A phenylalanine on a strand of the target, an mRNA interferase from Curtobacterium sp. Leaf261, marks the site studied here. Near it are a glycine-containing loop and a helix bearing an aspartate and an arginine. The binder is a nanobody. Every structure and outcome below is a computed prediction, untested by experiment.

Target sequence: MVIRRGDVHWARLTQTDGLVKRRPVLVVQADRFNRSRIGSVLVVPLTSNTAAGEYPGNVFVPSSVSGLARDSVVTTPEVRSLQRHEVDERIAELPLSLVRDVDRGLRLVLGL

Starting nanobody: EVQLVESGGGLVQAGGSLRLSCVASGIDISTNQLAWYRQPPGNERDWVATIIREYTFYADSVKGRFTVSRDNAKNTLYLQMNSLEPEDTATYYCWDTWNGIWGQGTLVTVSS

In silico complex, binder last:
Amino acid sequence: MVIRRGDVHWARLTQTDGLVKRRPVLVVQADRFNRSRIGSVLVVPLTSNTAAGEYPGNVFVPSSVSGLARDSVVTTPEVRSLQRHEVDERIAELPLSLVRDVDRGLRLVLGL
Amino acid sequence: EVQLVESGGGLVQAGGSLRLSCVASGIDISTNQLAWYRQPPGNERDWVATIIREYTFYADSVKGRFTVSRDNAKNTLYLQMNSLEPEDTATYYCWDTWNGIWGQGTLVTVSS
Repeated sequence: MVIRRGDVHWARLTQTDGLVKRRPVLVVQADRFNRSRIGSVLVVPLTSNTAAGEYPGNVFVPSSVSGLARDSVVTTPEVRSLQRHEVDERIAELPLSLVRDVDRGLRLVLGL
Repeated sequence: EVQLVESGGGLVQAGGSLRLSCVASGIDISTNQLAWYRQPPGNERDWVATIIREYTFYADSVKGRFTVSRDNAKNTLYLQMNSLEPEDTATYYCWDTWNGIWGQGTLVTVSS
């Protein structure tokens, strides 16, 4: 399976209650690392809870481009490191304009 | 000084229409994630609509009746409100997610 920055995948995420759930994630790891032998992938979850959209740095993403059933919000503070085997099938490739908005949100929340 | 100034509120009969404007000064909003919120009398502020680039998002309660848009040449966000109901009575606020800035609000009253 090819993992590329800006792609939306299903992934197995450990929730705050300790349960593992299948969630959509956006790959934010640079492709030079995705193409390397590194065993991990940096991702950010998407949520259908549109209340998350009021927080600075979070990015609305329409269902028509995410391939998900509902409009979603990329929750930029929730950067996660997953093992490659925890990243499941690709759902969609986000338009570059929205990937740039996520980049802007990541810079904001990370202080860069 | 960065400001958002809402206008276009007023009294309207149920079934009527209004167009709200939010003029930005001190910042260029053309690529920002912008939203409308509303605060009904005695209630909490509720999300109404969001625009980022060409993508628009709506709360279920306004879907099909309200349209969010922007005019980048005028640095202005709009909310077209059709088929207004008394439940739409609220102070409407413009929100710029990237700058973390609210406008001061414009009151909409929908009479039966």

Numbering runs sequentially along each chain, not by an antibody scheme. At the start, the nanobody's framework and CDR2 cover the phenylalanine, target Phe60, while all three CDR loops reach the helix carrying target Asp101 and Arg104. Each round alters the template, meaning the best design so far.

## Round 1: positions 57 and 98

Q: Binder Phe57 in CDR2 lies against target Phe60, Val61, Pro62 and Asp71. Binder Trp98 in CDR3 rests on target Val59, Asp101 and Arg104. What follows from changing Phe57 to Tyr and Trp98 to Glu?

A: The modelled interface deteriorates sharply, and the nanobody cannot be placed reliably. Either the added hydroxyl or the exchange of a large ring for a charge could be responsible.

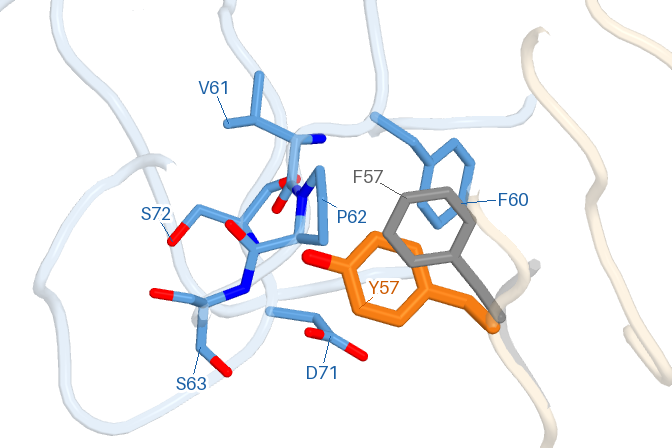
Phe57 to Tyr, overlaid on the template's pose near target Phe60 and Pro62, with the old side chain gray, the new one orange and target residues blue. Here and below, any dashes link polar atoms that lie close in one sampled model; the discussion ignores those that don't recur across predictions.

## Round 2: positions 33 and 98

Q: Binder Gln33 in CDR1 hydrogen-bonds to the backbone of target Asn58 and Phe60, while binder Trp98 touches target Asp101 and Arg104. How do Gln33 to Leu and Trp98 to Arg fare?

A: The variant is predicted to bind much worse, with no dependable pose. Leucine's side chain cannot form hydrogen bonds, and arginine may be repelled by target Arg104, but the two effects cannot be separated.

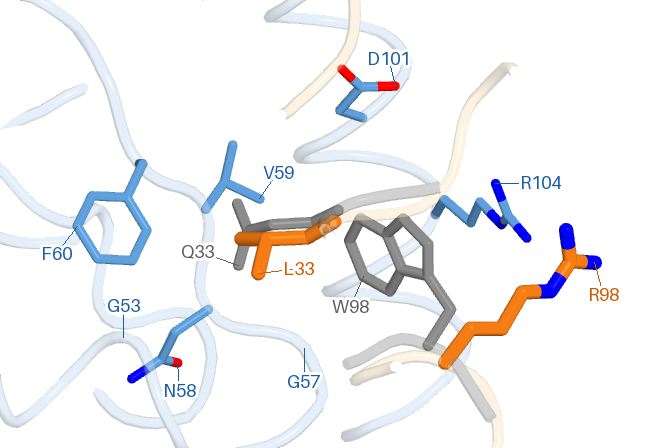
Gln33 to Leu and Trp98 to Arg, overlaid on the template's pose near target Asn58, Phe60 and Arg104.

## Round 3: positions 55 and 57

Q: Binder Tyr55 in CDR2 covers target Pro62, Val65 and Leu98, beside binder Phe57 on target Phe60. What about Tyr55 to Ile with Phe57 to Trp?

A: The modelled interaction gets far weaker, and its geometry becomes uncertain. Isoleucine may cover too little of this nonpolar surface, tryptophan may be too bulky, or both.

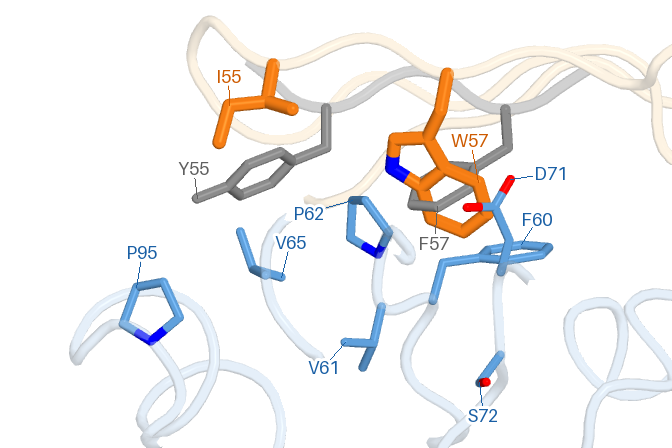
Tyr55 to Ile and Phe57 to Trp, with target Phe60, Pro62 and Val65.

## Round 4: position 98

Q: Binder Trp98 spans target Val59 on the strand and Asp101 and Arg104 on the helix. What does Trp98 to Glu do alone?

A: It makes the modelled interface deteriorate greatly, leaving no trustworthy pose. Glutamate could pair with target Arg104, but it probably cannot replace the ring's broad surface, and target Asp101 carries the same charge.

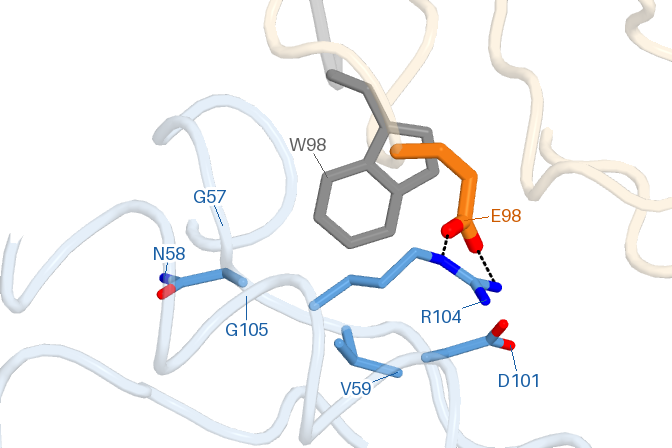
Trp98 to Glu, with target Val59, Asp101 and Arg104.

## Round 5: positions 32 and 97

Q: Binder Asn32 in CDR1 hydrogen-bonds to target Arg104, and binder Thr97 in CDR3 leans on target Pro56. What comes of Asn32 to Tyr and Thr97 to His?

A: This pair is predicted to bind worse. His97 bonds to the backbone of target Gly53, Tyr55, Gly57 and Asn58, but Tyr32 only grazes target Arg104. Binder Gln33 also loses its backbone bonds, and binder Trp47 leaves target Thr50. The losses seem to outweigh the gains.

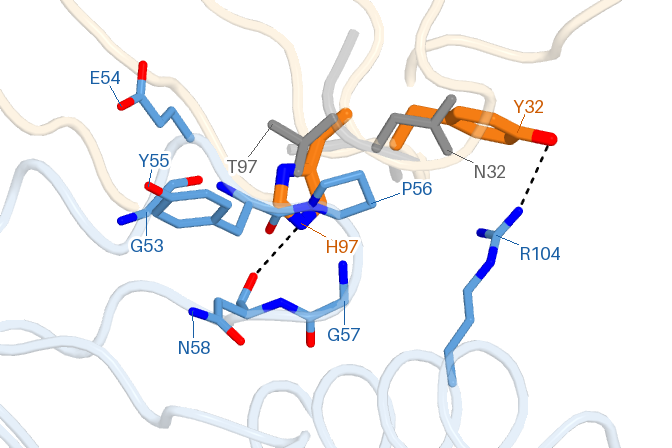
Asn32 to Tyr and Thr97 to His, with target Pro56, Asn58 and Arg104.

## Round 6: positions 31 and 53

Q: Binder Thr31 in CDR1 brushes target Asp101 and Arg104. Binder Arg53 in CDR2 contacts target Ser97 and forms a salt bridge with Asp101. How do Thr31 to Leu and Arg53 to Gln compare?

A: Predicted binding is about the same, so the template stays. Gln53 hydrogen-bonds to target Ser97 and Asp101, the Leu31 backbone to target Arg104, and binder Trp95 to the backbone of target Glu54. These bonds may make up for the salt bridge.

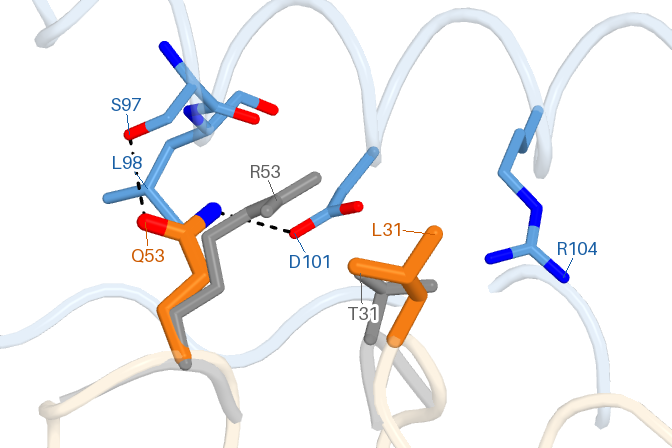
Thr31 to Leu and Arg53 to Gln, with target Ser97, Asp101 and Arg104.

## Round 7: position 50

Q: Binder Thr50 in CDR2 sits against target Phe60. What is the effect of Thr50 to Ile?

A: The modelled interaction gets weaker. Ile50 still meets target Phe60, but the binder's framework Trp47 loses contact with the target's own Thr50. Although isoleucine suits an aromatic neighbor chemically, its extra bulk may disturb the surrounding fit.

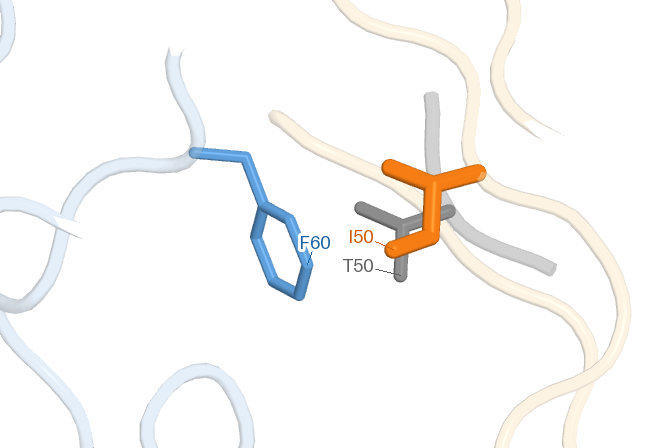
Thr50 to Ile, beside target Phe60.

## Round 8: position 53

Q: Binder Arg53 touches target Ser97 and pairs with the charge of Asp101. What happens with Arg53 to Tyr?

A: The design is predicted to bind worse, and its placement is unclear. A large, rigid ring may be poorly shaped to keep a polar contact with target Asp101.

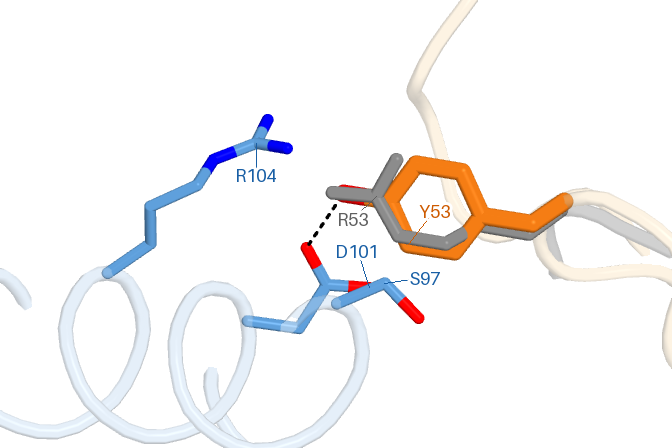
Arg53 to Tyr, with target Ser97, Asp101 and Arg104.

## Round 9: position 33

Q: Binder Gln33 reaches the backbone of target Asn58 and Phe60. How does Gln33 to Ser fare?

A: The modelled interface deteriorates, with no pose firm enough to inspect. Serine is polar but probably too short to replace an amide that can both donate and accept hydrogen bonds.

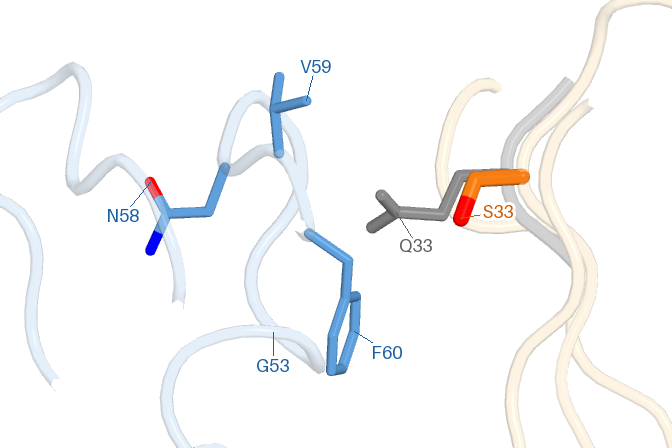
Gln33 to Ser, with target Asn58, Val59 and Phe60.

## Round 10: position 55

Q: Binder Tyr55 lies across target Pro62, Val65 and Leu98. What does Tyr55 to Val do?

A: Predicted binding is far worse, and no reliable arrangement emerges. Valine is hydrophobic but likely lacks the reach to span this patch, as may be true of isoleucine in round 3.

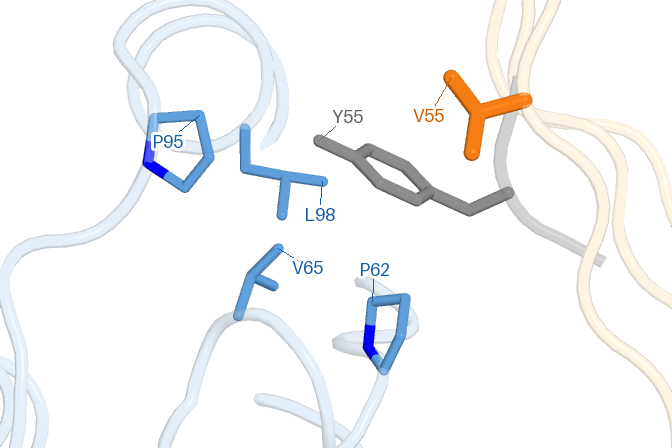
Tyr55 to Val, with target Pro62, Val65 and Leu98.

## Round 11: position 57

Q: Binder Phe57 nestles among target Phe60, Val61, Pro62 and Asp71. What follows from Phe57 to Tyr by itself?

A: One hydroxyl makes the modelled interaction much weaker. The pose is too uncertain to show why, though the ring's tip may lack room. Each change from round 1 is thus damaging alone.

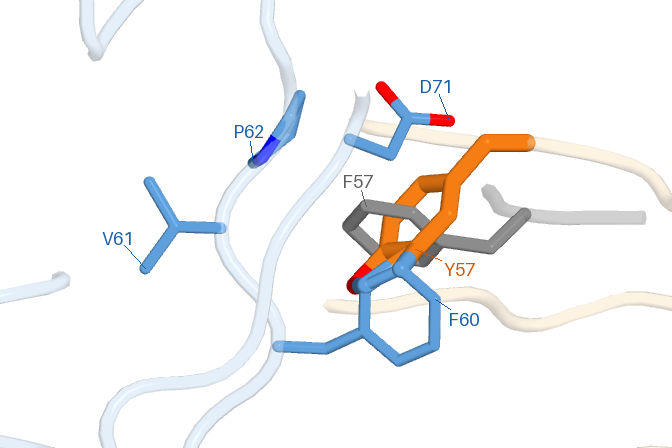
Phe57 to Tyr, with target Phe60, Val61, Pro62 and Asp71.

## Round 12: position 57

Q: Binder Phe57 still contacts target Phe60, Val61, Pro62 and Asp71. What about Phe57 to Leu?

A: The modelled interface holds roughly steady, and the template keeps phenylalanine. Leu57 retains all those neighbors except Val61. Binder Trp95 gains a bond to the backbone of target Gly53, and binder Trp102 meets target Glu54. The position seems to accept a nonpolar group no larger than phenylalanine.

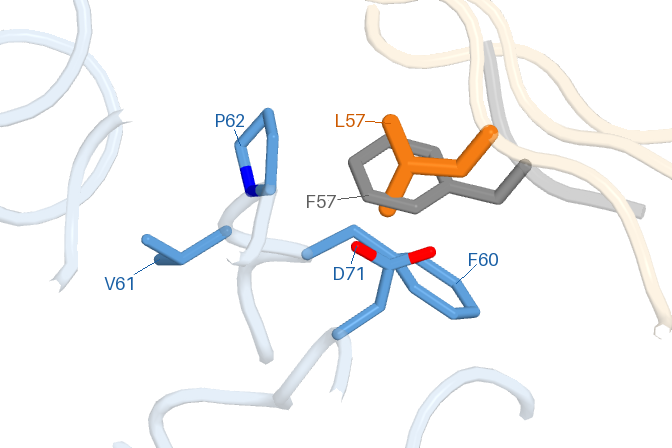
Phe57 to Leu, with target Phe60, Pro62 and Asp71.

## Round 13: positions 52 and 97

Q: Binder Ile52 in CDR2 rests on target Asp101, and binder Thr97 on target Pro56. What results from Ile52 to Pro and Thr97 to Asn?

A: Together they are predicted to bind worse. Asn97 keeps the Pro56 contact and bonds to the backbone of target Tyr55, Gly57 and Asn58. Binder Arg53 settles against target Asp101, but Pro52 hardly reaches the target. Proline may cost packing or strain CDR2.

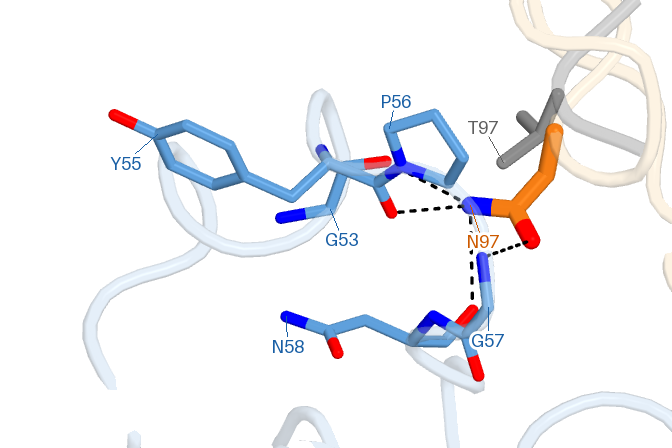
Thr97 to Asn, with target Tyr55, Pro56, Gly57 and Asn58.

## Round 14: positions 52 and 97

Q: With binder Ile52 again on target Asp101 and binder Thr97 on target Pro56, how do Ile52 to Val and Thr97 to Asn fare?

A: The modelled interface improves, and both changes enter the template. Asn97 touches target Pro56 and bonds to the backbone of Gly53, Tyr55, Gly57 and Asn58. Val52 only skims target Phe60, Leu98 and Asp101. The comparison points to proline as the problem in round 13, but does not divide the credit here.

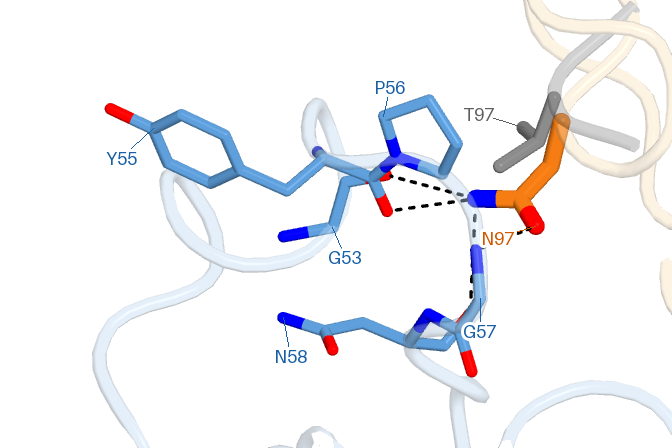
Thr97 to Asn, with target Gly53, Tyr55, Gly57 and Asn58.

## Round 15: position 53

Q: In the new template, binder Arg53 keeps its contact with target Ser97 and its salt bridge to Asp101. What does Arg53 to His bring?

A: The variant is predicted to bind better and becomes the template. His53 lies against both target residues, hydrogen-bonding to Asp101 and the Ser97 backbone. Its compact polar ring may combine the bonding that glutamine offers with a closer fit than arginine or tyrosine allows.

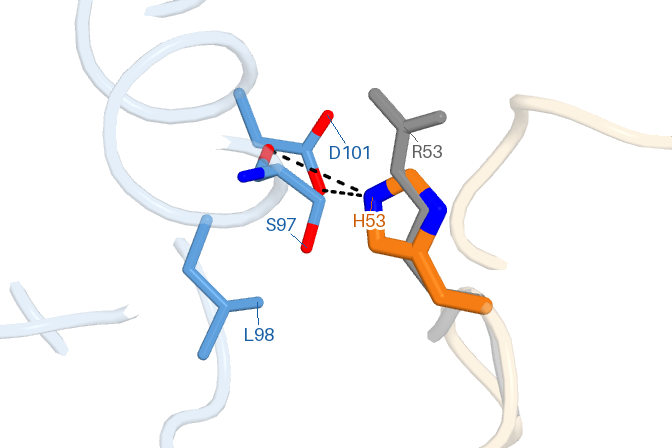
Arg53 to His, with target Ser97, Leu98 and Asp101.

## Round 16: positions 53 and 55

Q: Binder His53 bonds to target Ser97 and Asp101, while binder Tyr55 covers target Pro62, Val65 and Leu98. What follows from His53 to Phe and Tyr55 to Ala?

A: The modelled interaction gets far weaker, and the nanobody shifts. Phe53 moves to target Pro95 and Leu98, while Ala55 keeps only target Pro62. Some contacts form elsewhere, but binder Asn32 loses its bond to target Arg104. Lost polarity and lost bulk may both contribute.

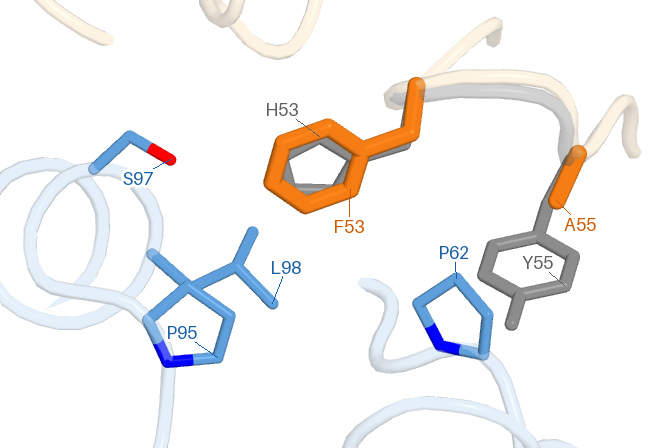
His53 to Phe and Tyr55 to Ala, with the template overlaid on the new pose near target Pro62, Pro95 and Leu98.

## Round 17: position 52

Q: Binder Val52 makes only glancing contact with target Phe60, Leu98 and Asp101. What is the effect of Val52 to Ile?

A: The modelled interaction gets stronger, so isoleucine returns to the template. Ile52 presses against target Leu98 and Asp101, probably filling space that valine leaves, although binder His53 loses its bond to the target Ser97 backbone. This suggests that the gain in round 14 comes from Asn97.

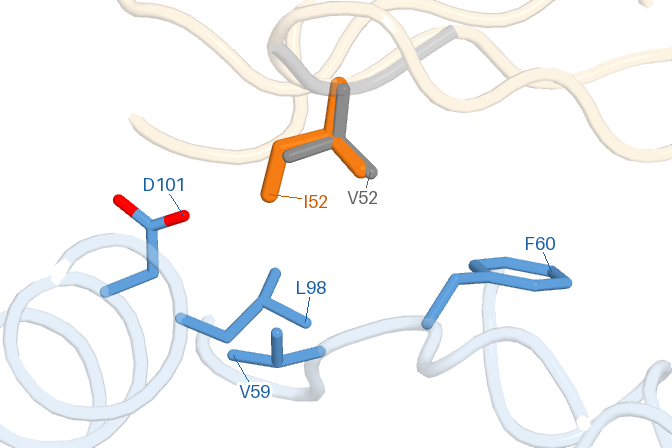
Val52 to Ile, with target Phe60, Leu98 and Asp101.

## Round 18: position 98

Q: Binder Trp98 now contacts target Gly57, Val59, Asp101, Arg104 and Gly105. How does Trp98 to Glu fare in this template?

A: The modelled interface deteriorates severely. Glu98 forms a salt bridge with target Arg104, but the ring's packing disappears, as does the bond from binder Asn32 to that arginine. A charge pair appears to be a poor trade for filling this space.

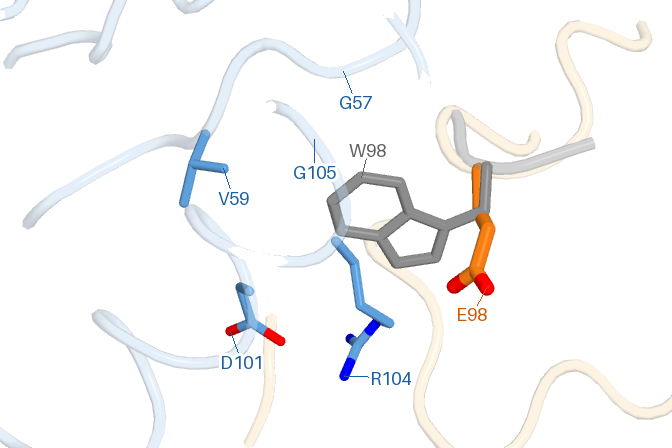
Trp98 to Glu, with target Gly57, Val59, Arg104 and Gly105.

## Round 19: positions 53 and 98

Q: Binder His53 meets target Ser97 and Asp101, and binder Trp98 lies between target Val59 and the helix. What comes of His53 to Arg with Trp98 to Glu?

A: The pair is predicted to bind far worse. Arg53 forms a salt bridge with target Asp101, and Glu98 with target Arg104. However, Arg53 also nears the like charge of Arg104, and binder Asn97 loses its bonds to target Tyr55 and Gly57. Judging by round 18, losing tryptophan is probably explanation enough.

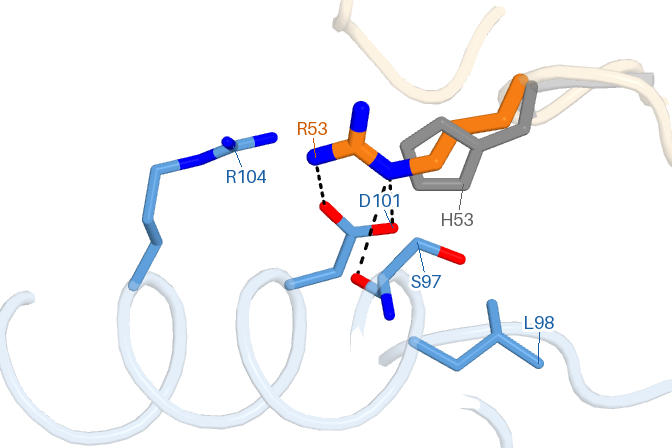
His53 to Arg, with target Ser97, Asp101 and Arg104.

## What the target asks of a binder

The best design is the template from round 17. It differs from the start by Arg53 to His and Thr97 to Asn and is predicted to bind far better, though confidence in its modelled interface is moderate.

Final nanobody: EVQLVESGGGLVQAGGSLRLSCVASGIDISTNQLAWYRQPPGNERDWVATIIHEYTFYADSVKGRFTVSRDNAKNTLYLQMNSLEPEDTATYYCWDNWNGIWGQGTLVTVSS

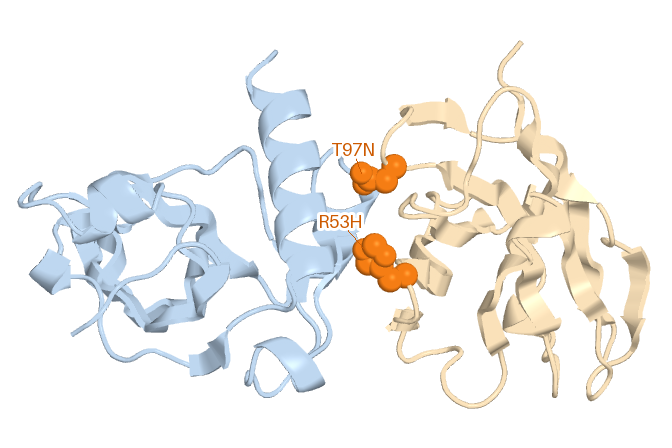
The final complex, with the target pale blue, the binder pale orange and side chains that differ from the start as orange spheres.

The predictions favor well-fitted packing at the core of the interface. Binder position 98 does best with tryptophan, spanning target Val59 and the helix, and position 55 with tyrosine, covering target Pro62, Val65 and Leu98. Around target Phe60, they favor phenylalanine or leucine at binder position 57 and threonine over isoleucine at 50. Binder position 52 prefers isoleucine, which reaches target Leu98 and Asp101.

Around this core, they favor polar side chains that bond without needing a charge. Binder Gln33 and Asn97 engage the target's backbone between Gly53 and Phe60, and binder His53 meets target Asp101. Binder Asn32 bonds to target Arg104, though it is never changed alone.

The predictions argue against trading binder Trp98 for a charged residue, shrinking position 55, enlarging 57 or 50, shortening 33, and placing proline at 52 or tyrosine at 53. Although the target's helix offers charged partners, the models favor close fit and well-placed hydrogen bonds over added salt bridges.